The target is a bacterial WD40-like beta propeller repeat protein, possibly a single domain of it.

Target sequence: MKKQNSKENESITIDNPYLGQKPPGSTPEVFAPGMVSTEHRDLSGFFTPDMKEFYFTRKDLETGKWSLIVFKYENSQWQKSVVGPRVGRPIIAPDGKTMHLGRDYMKRTNTGWSEVKSLGPMFNREDWGIMRLSSSTKGTYVFDDYKSNDVIRISTLKNGKREEPRLLGKEINTGKYTAHPFIAPDESYLIWDSERDGGYGKSDLYISFRQNDGSWGAAINMGDKINTTFGESGGYVTPDGKYLFYNSGDLENKDIFWVDAQVIENLKHK

Starting nanobody (both chains are numbered sequentially, with no antibody scheme): QVQLVESGGGLVQAGGSLRLSCAASGSILNNNDVGWYRQAPGKQRELVAAIDPFGDKDYADSVKGRFTLSRDNAKNTVYLQMNSLKPEDTAVYYCNVILKGSYWGQGTQVTVSS

Folding the sequences together gives this model.
């Protein structure tokens, strides 16, 4: 893959991208130690499509409160602020205009984000427990549901209308603790976490590639450089396609990690 | 004073199942991470499973794959489903908010016979 293909050329841009961090190679690293990954519980990082805003959630270990935090690139510097209380496992839609908050969302405004809004009764159901909802450029939603014994569901748009969500097949919905799906903007792959026989411990990251007939291929464990004896969760690929982000650690010590997304191309061509 | 009430313990044979309940106020569950802890005689209390207000769950290595958390917002209750129980799971089980200085209830005894 060519270097930097989401923005046309480097002249658009950011002197010190990725919060000024030196990007990793094939060995995962903690993202932004001291800025993002701290002694607090820091999870669920993502960038806006223009790569100028980085969001993550933090549980402050002194107060016990969860917040959504942003670093914005302004005046050639990354400036931190608190967006508000955490809602769901946030992630942004490919167009940068909708932040998904599980069964809720916020819309981009001139000054920031709208109040939290419900996705409505098709998703906001008492018998579902949605933690993360991810979307593609075509408006396909994939989301988890911990109340249905940890499954992932999908809802497509057909002729401008939202279809009723359905369970994904057994290639995805096998194992325990299946959760936190990320669908590629072009729908070419799906990443999620699950505990399966043959894994490396707790939950691992898995990937499935879209097949020519539109089905999802066999689940592929993302390998022992990413998946450890700790739990890995919440896989996400940056809008520029270059880095895989995820959470890793034990019950008390989780951090945000990042690694070159070349792993995805390598797994696709095996 | 924050109060959470545990129930559902009992005597079960190895390989069996139990479901523990943790009843609390809605404001407690909506604003706090809730953990299940256990304490065997002569041992320190340990956190074995946690769920945040948003449904995100995590587990200690000793119980992964066997224990499952859920929450029922309508009943203001967190459940711990314990499957494939082993004698080593014998303990008094407590639920509590995951903050220092929390009040501890009576707990619920789980005894797993071999």
């Amino acid at each position: 893959m060519k270097k930097q293909n989401s923005k046309e050329n480097e002249s658009i841009t950011i002197d010190n991208p990725y919060l000024g961090q030196k990007p990793p190679g094939s060995t995962p690293e903690v993202f932004a130690p001291g800025m993002v990954s701290t002694e607090h519980r820091d999870l669920s990082g993502f960038f806006t499509p223009d790569m100028k805003e980085f969001y993550f959630t933090r549980k402050d270990l002194e107060t016990g409160k969860w917040s959504l935090i942003v670093f914005k690139y302004e005046n050639s510097q990354w400036q931190k602020s608190v967006v508000g209380p955490r809602v769901g496992r946030p992630i942004i839609a490919p167009d940068g205009k909708t932040m998904h908050l599980g069964r809720d969302y916020m819309k981009r405004t001139n000054t920031g984000w709208s109040e939290v809004k419900s996705l409505g009764p098709m998703f906001n159901r008492e018998d579902w427990g949605i933690m993360r909802l991810s979307s593609s450029t075509k408006g396909t939603y994939v989301f988890d549901d911990y109340k249905s014994n940890d499954v992932i569901r999908i809802s497509t748009l057909k002729n401008g209308k939202r279809e009723e969500p359905r369970l994904l097949g057994k290639e995805i919905n096998t194992g325990k603790y299946t959760a936190h799906p990320f669908i590629a903007p072009d729908e070419s792959y799906l990443i999620w976490d699950s505990e399966r026989d043959g894994g490396y411990g707790k939950s691992d990251l898995y990937i499935s590639f879209r097949q020519n007939d539109g089905s999802w291929g066999a689940a592929i464990n993302m390998g022992d450089k990413i998946n450890t004896t700790f739990g890995e969760s919440g896989g996400y690929v940056t809008p520029d396609g270059k880095y895989l982000f995820y959470n890793s650690g034990d019950l008390e010590n989780k951090d945000i990690f990042w690694v070159d997304a070349q792993v995805i191309e390598n797994l696709k061509h095996k | 004073q924050v109060q959470l009430v545990e129930s559902g313990g009992g005597l079960v044979q190895a390989g069996g199942s139990l479901r523990l309940s943790c009843a609390a106020s809605g404001s407690i569950l909506n604003n706090n991470d809730v953990g299940w802890y256990r304490q065997a005689p002569g041992k320190q209390r340990e956190l074995v499973a946690a769920i945040d207000p948003f449904g995100d769950k995590d587990y200690a290595d000793s119980v992964k794959g066997r224990f499952t958390l859920s929450r029922d917002n309508a009943k203001n209750t967190v459940y711990l489903q314990m499957n494939s129980l082993k004698p080593e799971d014998t303990a008094v089980y407590y639920c509590n908010v995951i903050l220092k200085g929390s009040y501890w209830g009576q707990g619920t005894q789980v005894t797993v016979s071999s």

All structures and outcomes here are computed predictions, and none has been confirmed by experiment.

## Mutant 1: positions 33 and 54

After p.Asp33Tyr in CDR1 and p.Phe54Gly in CDR2, the interface is predicted to be less stable. One substitution trades an acid for an aromatic ring, and the other removes a ring. Neither the mutant nor the starting nanobody is placed reliably on the target, so contacts cannot explain the result. The starting sequence remains the working design.

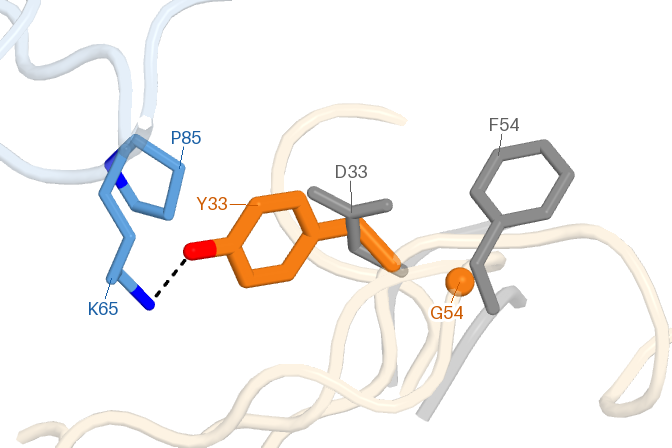
Substitutions p.Asp33Tyr and p.Phe54Gly near target Lys65 and Pro85, with the old binder laid onto the new pose, old side chains in gray, new ones in orange and target residues in blue. In every panel, a dashed line is a polar contact in that particular model; the discussion ignores those that don't recur across predictions.

## Mutant 2: positions 56 and 57

The mutant with p.Asp56Ser and p.Lys57Thr is predicted to have lower affinity. Two charged CDR2 residues become small and neutral, but there is still no trustworthy pose to interpret. Neither substitution is kept.

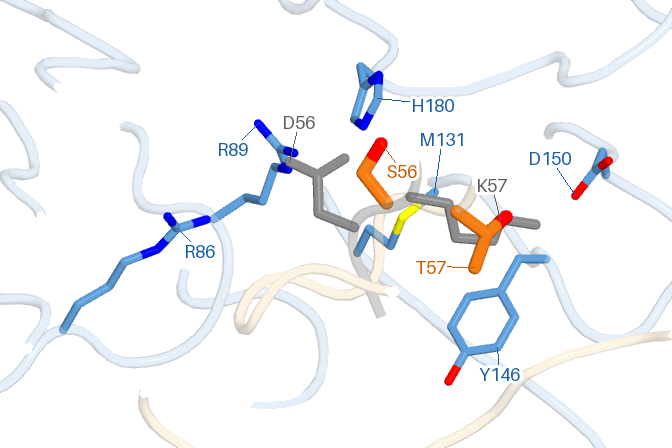
Substitutions p.Asp56Ser and p.Lys57Thr with target Arg86, Arg89, Tyr146 and Asp150.

## Mutant 3: position 33

With p.Asp33Gly alone, the nanobody is expected to bind worse. Its placement remains uncertain, but the single change suggests that the aspartate contributes something, through either its charge or a backbone less flexible than glycine's. Asp33 stays.

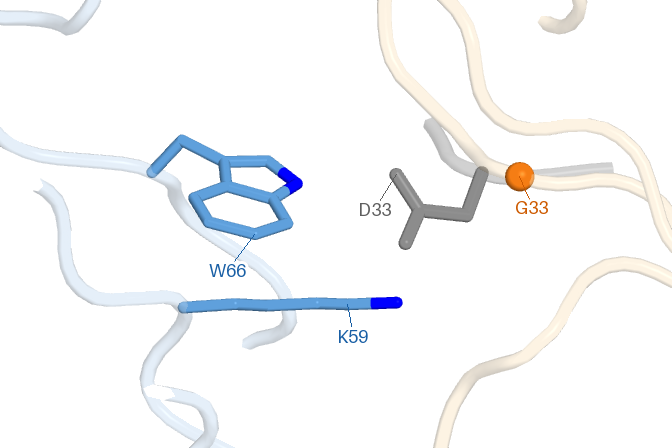
Substitution p.Asp33Gly with target Lys59 and Trp66.

## Mutant 4: position 56

The binder bearing p.Asp56Asn holds the target less well than the working design in the prediction. Asparagine keeps roughly the shape of aspartate without its charge, so the charge may matter here, although no dependable pose shows a partner for it. Asp56 stays.

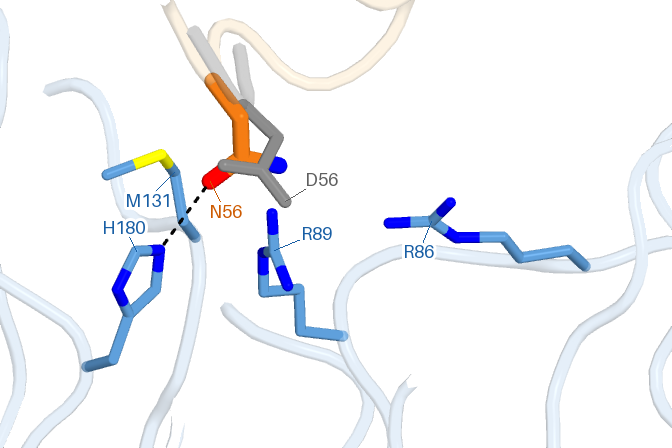
Substitution p.Asp56Asn with target Arg86, Arg89, Met131 and His180.

## Mutant 5: position 54

With p.Phe54Asp, the modelled complex strengthens, and the nanobody now settles into a well-defined position. Its CDR2 Asp54 forms salt bridges with target Arg86 and Arg89, hydrogen-bonds to the Arg89 backbone and rests against Gly88 and Met131. A carboxylate plausibly anchors the loop by pairing with two positive charges that phenylalanine cannot balance. This mutant becomes the working design.

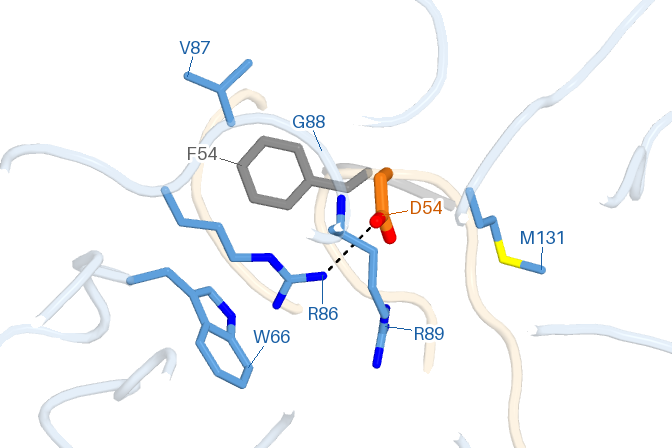
Substitution p.Phe54Asp with target Arg86, Gly88, Arg89 and Met131.

## Mutant 6: positions 55 and 100

The pair p.Gly55Glu and p.Lys100Trp gives much weaker predicted binding and is dropped. In the working design, CDR2 Gly55 only grazes target Met131 and Tyr146, while CDR3 Lys100 forms a salt bridge with target Glu62. The mutant has no reliable placement. Both substitutions add bulk and might crowd the interface, but their effects cannot be separated.

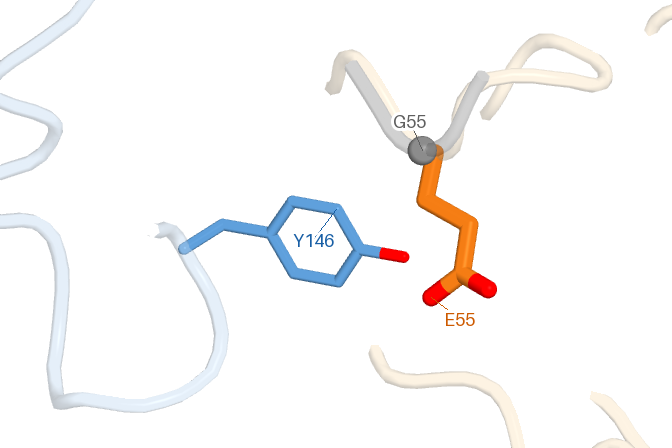
Substitution p.Gly55Glu with target Tyr146.

## Mutant 7: positions 32 and 99

After p.Asn32Met in CDR1 and p.Leu99Tyr in CDR3, the interface is predicted to be more stable. Both old residues merely skim the target stretch from Leu61 to Lys65. Now Met32 lies against target Gly64, Tyr99 covers target Thr63 and Gly64, and binder Asn31 gains a backbone-to-backbone hydrogen bond with target Trp66. Glycine leaves its backbone exposed, and the larger side chains probably reach it better. Both are carried forward.

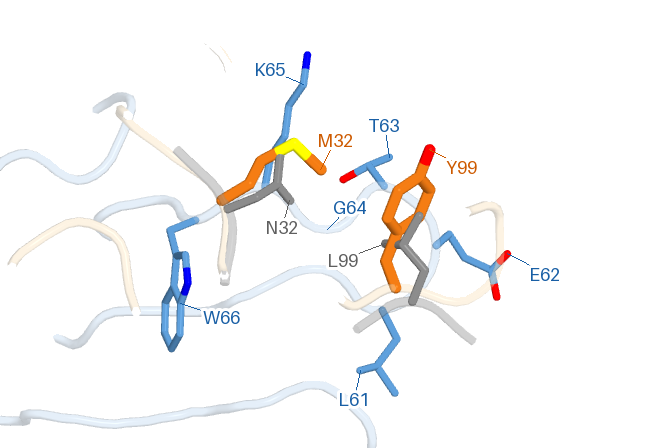
Substitutions p.Asn32Met and p.Leu99Tyr with the target stretch from Leu61 to Trp66.

## Mutant 8: positions 54 and 59

The mutant with p.Asp54His and p.Tyr59Lys, both in CDR2, has lower predicted affinity. His54 sits along target Arg86, Val87 and Gly88, hydrogen-bonding to the Gly88 backbone, but makes neither of the aspartate's salt bridges. Binder Lys59 engages target Tyr177 and Lys202 more closely than the tyrosine does. Elsewhere, binder Asn31 loses target Trp66, and binder Lys64 trades target Tyr177 for a hydrogen bond to Gly201. The missing salt bridges are the likeliest cost, and neither substitution is kept.

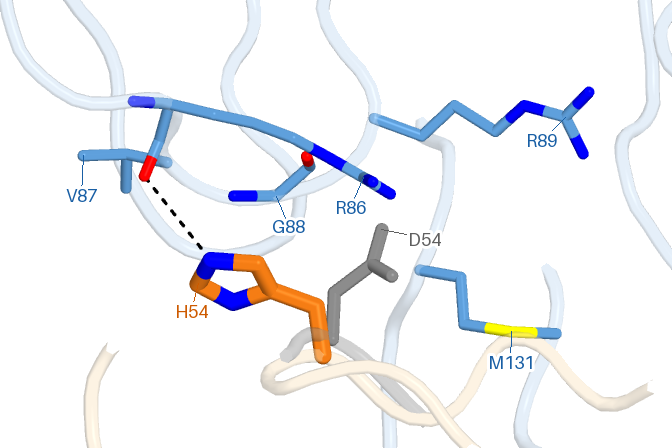
Substitution p.Asp54His with target Arg86, Val87, Gly88 and Arg89.

## Mutant 9: positions 33 and 58

With p.Asp33Ala and p.Asp58Phe, the nanobody is expected to bind far worse. In the working design, Asp33 pairs with target Lys59 and hydrogen-bonds to Trp66, while CDR2 Asp58 pairs with target Lys202 and leans on Leu251. Neither replacement can form a salt bridge, which may be why the pose becomes uncertain. Both aspartates stay.

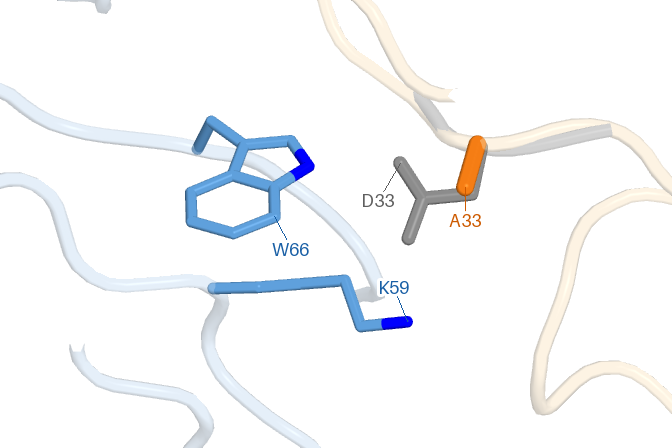
Substitution p.Asp33Ala with target Lys59 and Trp66, the mutant laid onto the earlier design's pose.

## Mutant 10: positions 32 and 53

The binder bearing p.Met32Asn and p.Pro53Ile holds the target less well than the working design in the prediction. Asn32 only brushes target Gly64, where methionine fits closely. In CDR2, Ile53 meets target Trp66 as proline does, but binder Asn31 loses its hydrogen bonds and packing with that tryptophan. A shorter side chain at 32 or a less rigid backbone at 53 could be responsible. The pair is discarded.

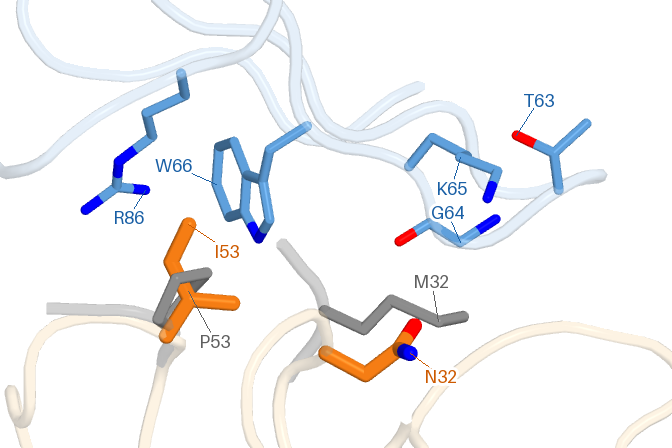
Substitutions p.Met32Asn and p.Pro53Ile with target Gly64 and Trp66.

## Mutant 11: positions 58 and 98

With p.Asp58Glu and p.Ile98Phe, the modelled complex strengthens. Glu58 keeps the contact with target Leu251 and switches its salt bridge from Lys202 to Lys254. In CDR3, Ile98 offers a backbone hydrogen bond to target Lys59, whereas Phe98 spreads across target Glu62, Thr63 and Gly64. Binder Tyr99 now reaches target Lys65, and binder Lys100 makes a backbone-to-backbone hydrogen bond with target Thr63. Broader coverage of this loop plausibly outweighs the accompanying loss of binder Asn31's grip on target Trp66. Both substitutions join the working design.

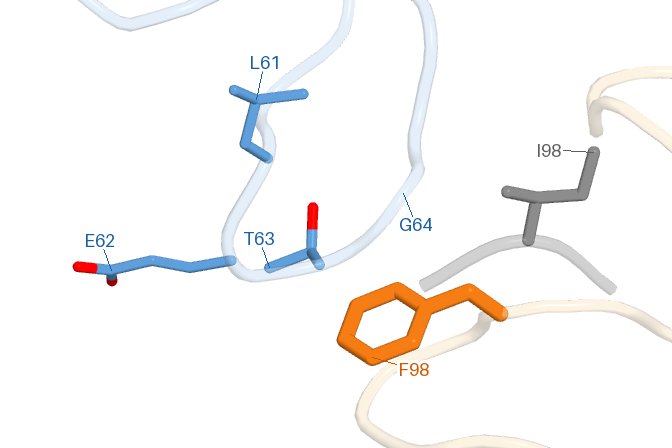
Substitution p.Ile98Phe with target Leu61 through Gly64, the old binder laid onto the new pose.

## Mutant 12: positions 54 and 57

The pair p.Asp54Phe and p.Lys57Arg gives weaker predicted binding and is dropped. Arg57 reproduces the lysine's contact with target Tyr146 and its salt bridge with Asp150. Phe54 nestles against target Trp66 and Arg86 through Gly88, but both salt bridges at that position vanish, as does the one between binder Asp52 and target Arg89. The contacts point to position 54, where packing seems a poor substitute for charge.

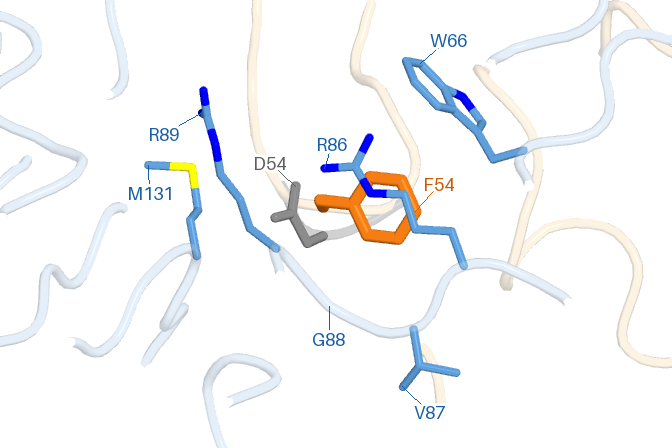
Substitution p.Asp54Phe with target Trp66, Arg86, Val87, Gly88 and Arg89.

## Mutant 13: position 32

After p.Met32Asn alone, the interface is predicted to be far less stable. Met32 lies against target Gly64 and Lys65 in the working design, and with asparagine the nanobody can no longer be positioned with confidence. This isolates the methionine's value in this background, probably as a long, nonpolar side chain that helps seat CDR1. Met32 stays.

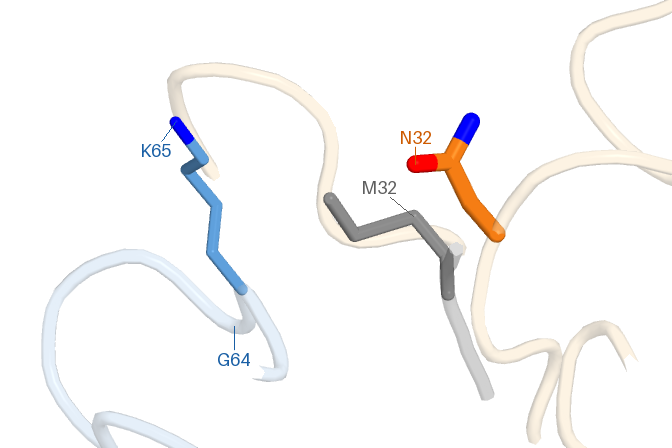
Substitution p.Met32Asn with target Gly64 and Lys65.

## Mutant 14: positions 57 and 100

The mutant with p.Lys57Arg and p.Lys100Gly has higher predicted affinity. Arg57 again preserves the contacts with target Tyr146 and Asp150. Gly100 keeps the backbone hydrogen bond with target Thr63 while shedding a positive charge that sits close to target Lys65. Relief of that repulsion may explain the gain, though neither substitution is tested alone. Both are carried forward, even though binder Met32 loses contact with target Lys65 and Asp54 loses its hydrogen bond to the target Arg89 backbone.

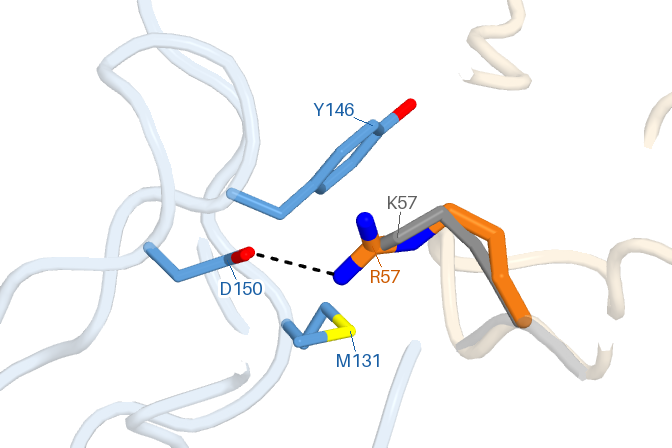
Substitution p.Lys57Arg with target Met131, Tyr146 and Asp150.

## Mutant 15: positions 54 and 57

With p.Asp54Tyr and p.Arg57Ile, the nanobody is expected to bind far worse. The old residues supply salt bridges to target Arg86, Arg89 and Asp150, and both replacements are uncharged. No dependable pose remains, plausibly because CDR2 loses its charge pairing at two sites at once. Neither substitution is kept.

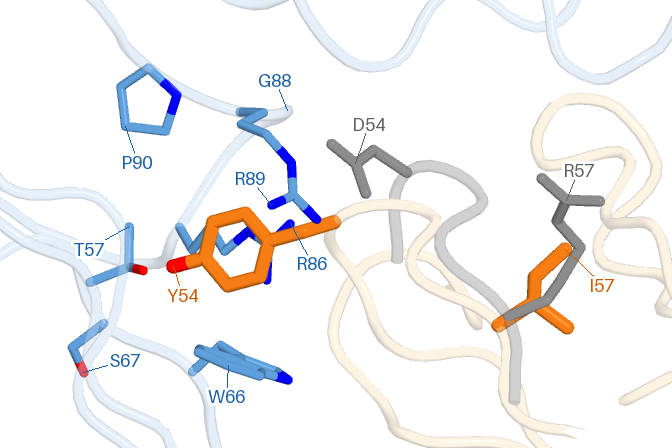
Substitutions p.Asp54Tyr and p.Arg57Ile with target Trp66, Arg86 and Arg89, the mutant laid onto the earlier design's pose.

## Mutant 16: positions 31 and 53

The binder bearing p.Asn31Ile and p.Pro53Trp holds the target far less well than the working design in the prediction. In CDR1, faint contacts with target Trp66, Pro85 and Arg86 give way to an equally faint one with Gly64. Trp53 lies against target Val87 and Gly88 instead of Trp66, where proline sits. The large ring may not fit the proline's niche, although the change at 31 could also contribute. The pair is discarded.

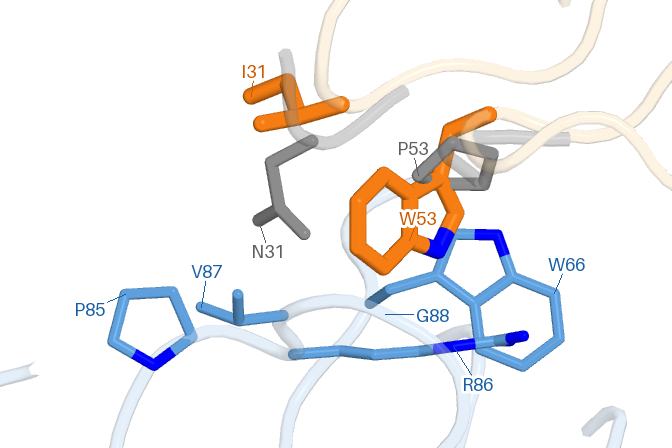
Substitutions p.Asn31Ile and p.Pro53Trp with target Trp66 and Pro85 through Gly88.

## The resulting design

The best design overall is mutant 14, carrying p.Asn32Met, p.Phe54Asp, p.Lys57Arg, p.Asp58Glu, p.Ile98Phe, p.Leu99Tyr and p.Lys100Gly. It is predicted to bind far better than the starting nanobody, with a confidently modelled interface.

Final sequence: QVQLVESGGGLVQAGGSLRLSCAASGSILNNMDVGWYRQAPGKQRELVAAIDPDGDREYADSVKGRFTLSRDNAKNTVYLQMNSLKPEDTAVYYCNVFYGGSYWGQGTQVTVSS

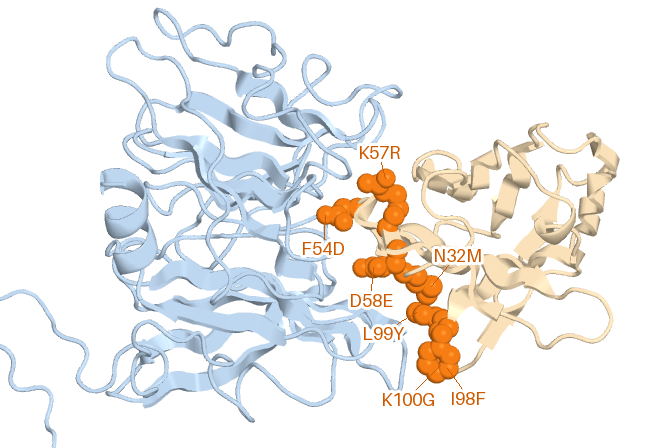
The whole final complex, with the target in pale blue, the binder in pale orange and side chains that differ from the start as orange spheres.

## What the predictions favor

Above all, the predictions favor an acidic CDR2 facing target Arg86 and Arg89. Binder Asp52 and Asp54 pair with both arginines, while Asp56 pairs with Arg89 and hydrogen-bonds to target His180. Asp54 has the clearest support, since it improves the design on its own and every mutant that replaces it fares worse.

Around this core, the favored charges are an acid at binder position 33 for target Lys59, a base at 57 for target Asp150 and an acid at 58 for target Lys254. Framework Lys64 also pairs with target Glu195, an interaction that no substitution tests directly.

The target loop from Glu62 to Lys65 appears to suit large side chains, with methionine at binder position 32 and aromatic rings at 98 and 99. Glycine suffices at 100, where the backbone makes the hydrogen bond, and compact Pro53 fits against target Trp66.

The predictions argue against neutralizing binder positions 33, 54 or 56 and against returning 32 to asparagine. With less certainty, because the evidence comes from double mutants, they also disfavor uncharged residues at 57 or 58, added bulk at 53 or 55, and tryptophan or a positive charge at 100.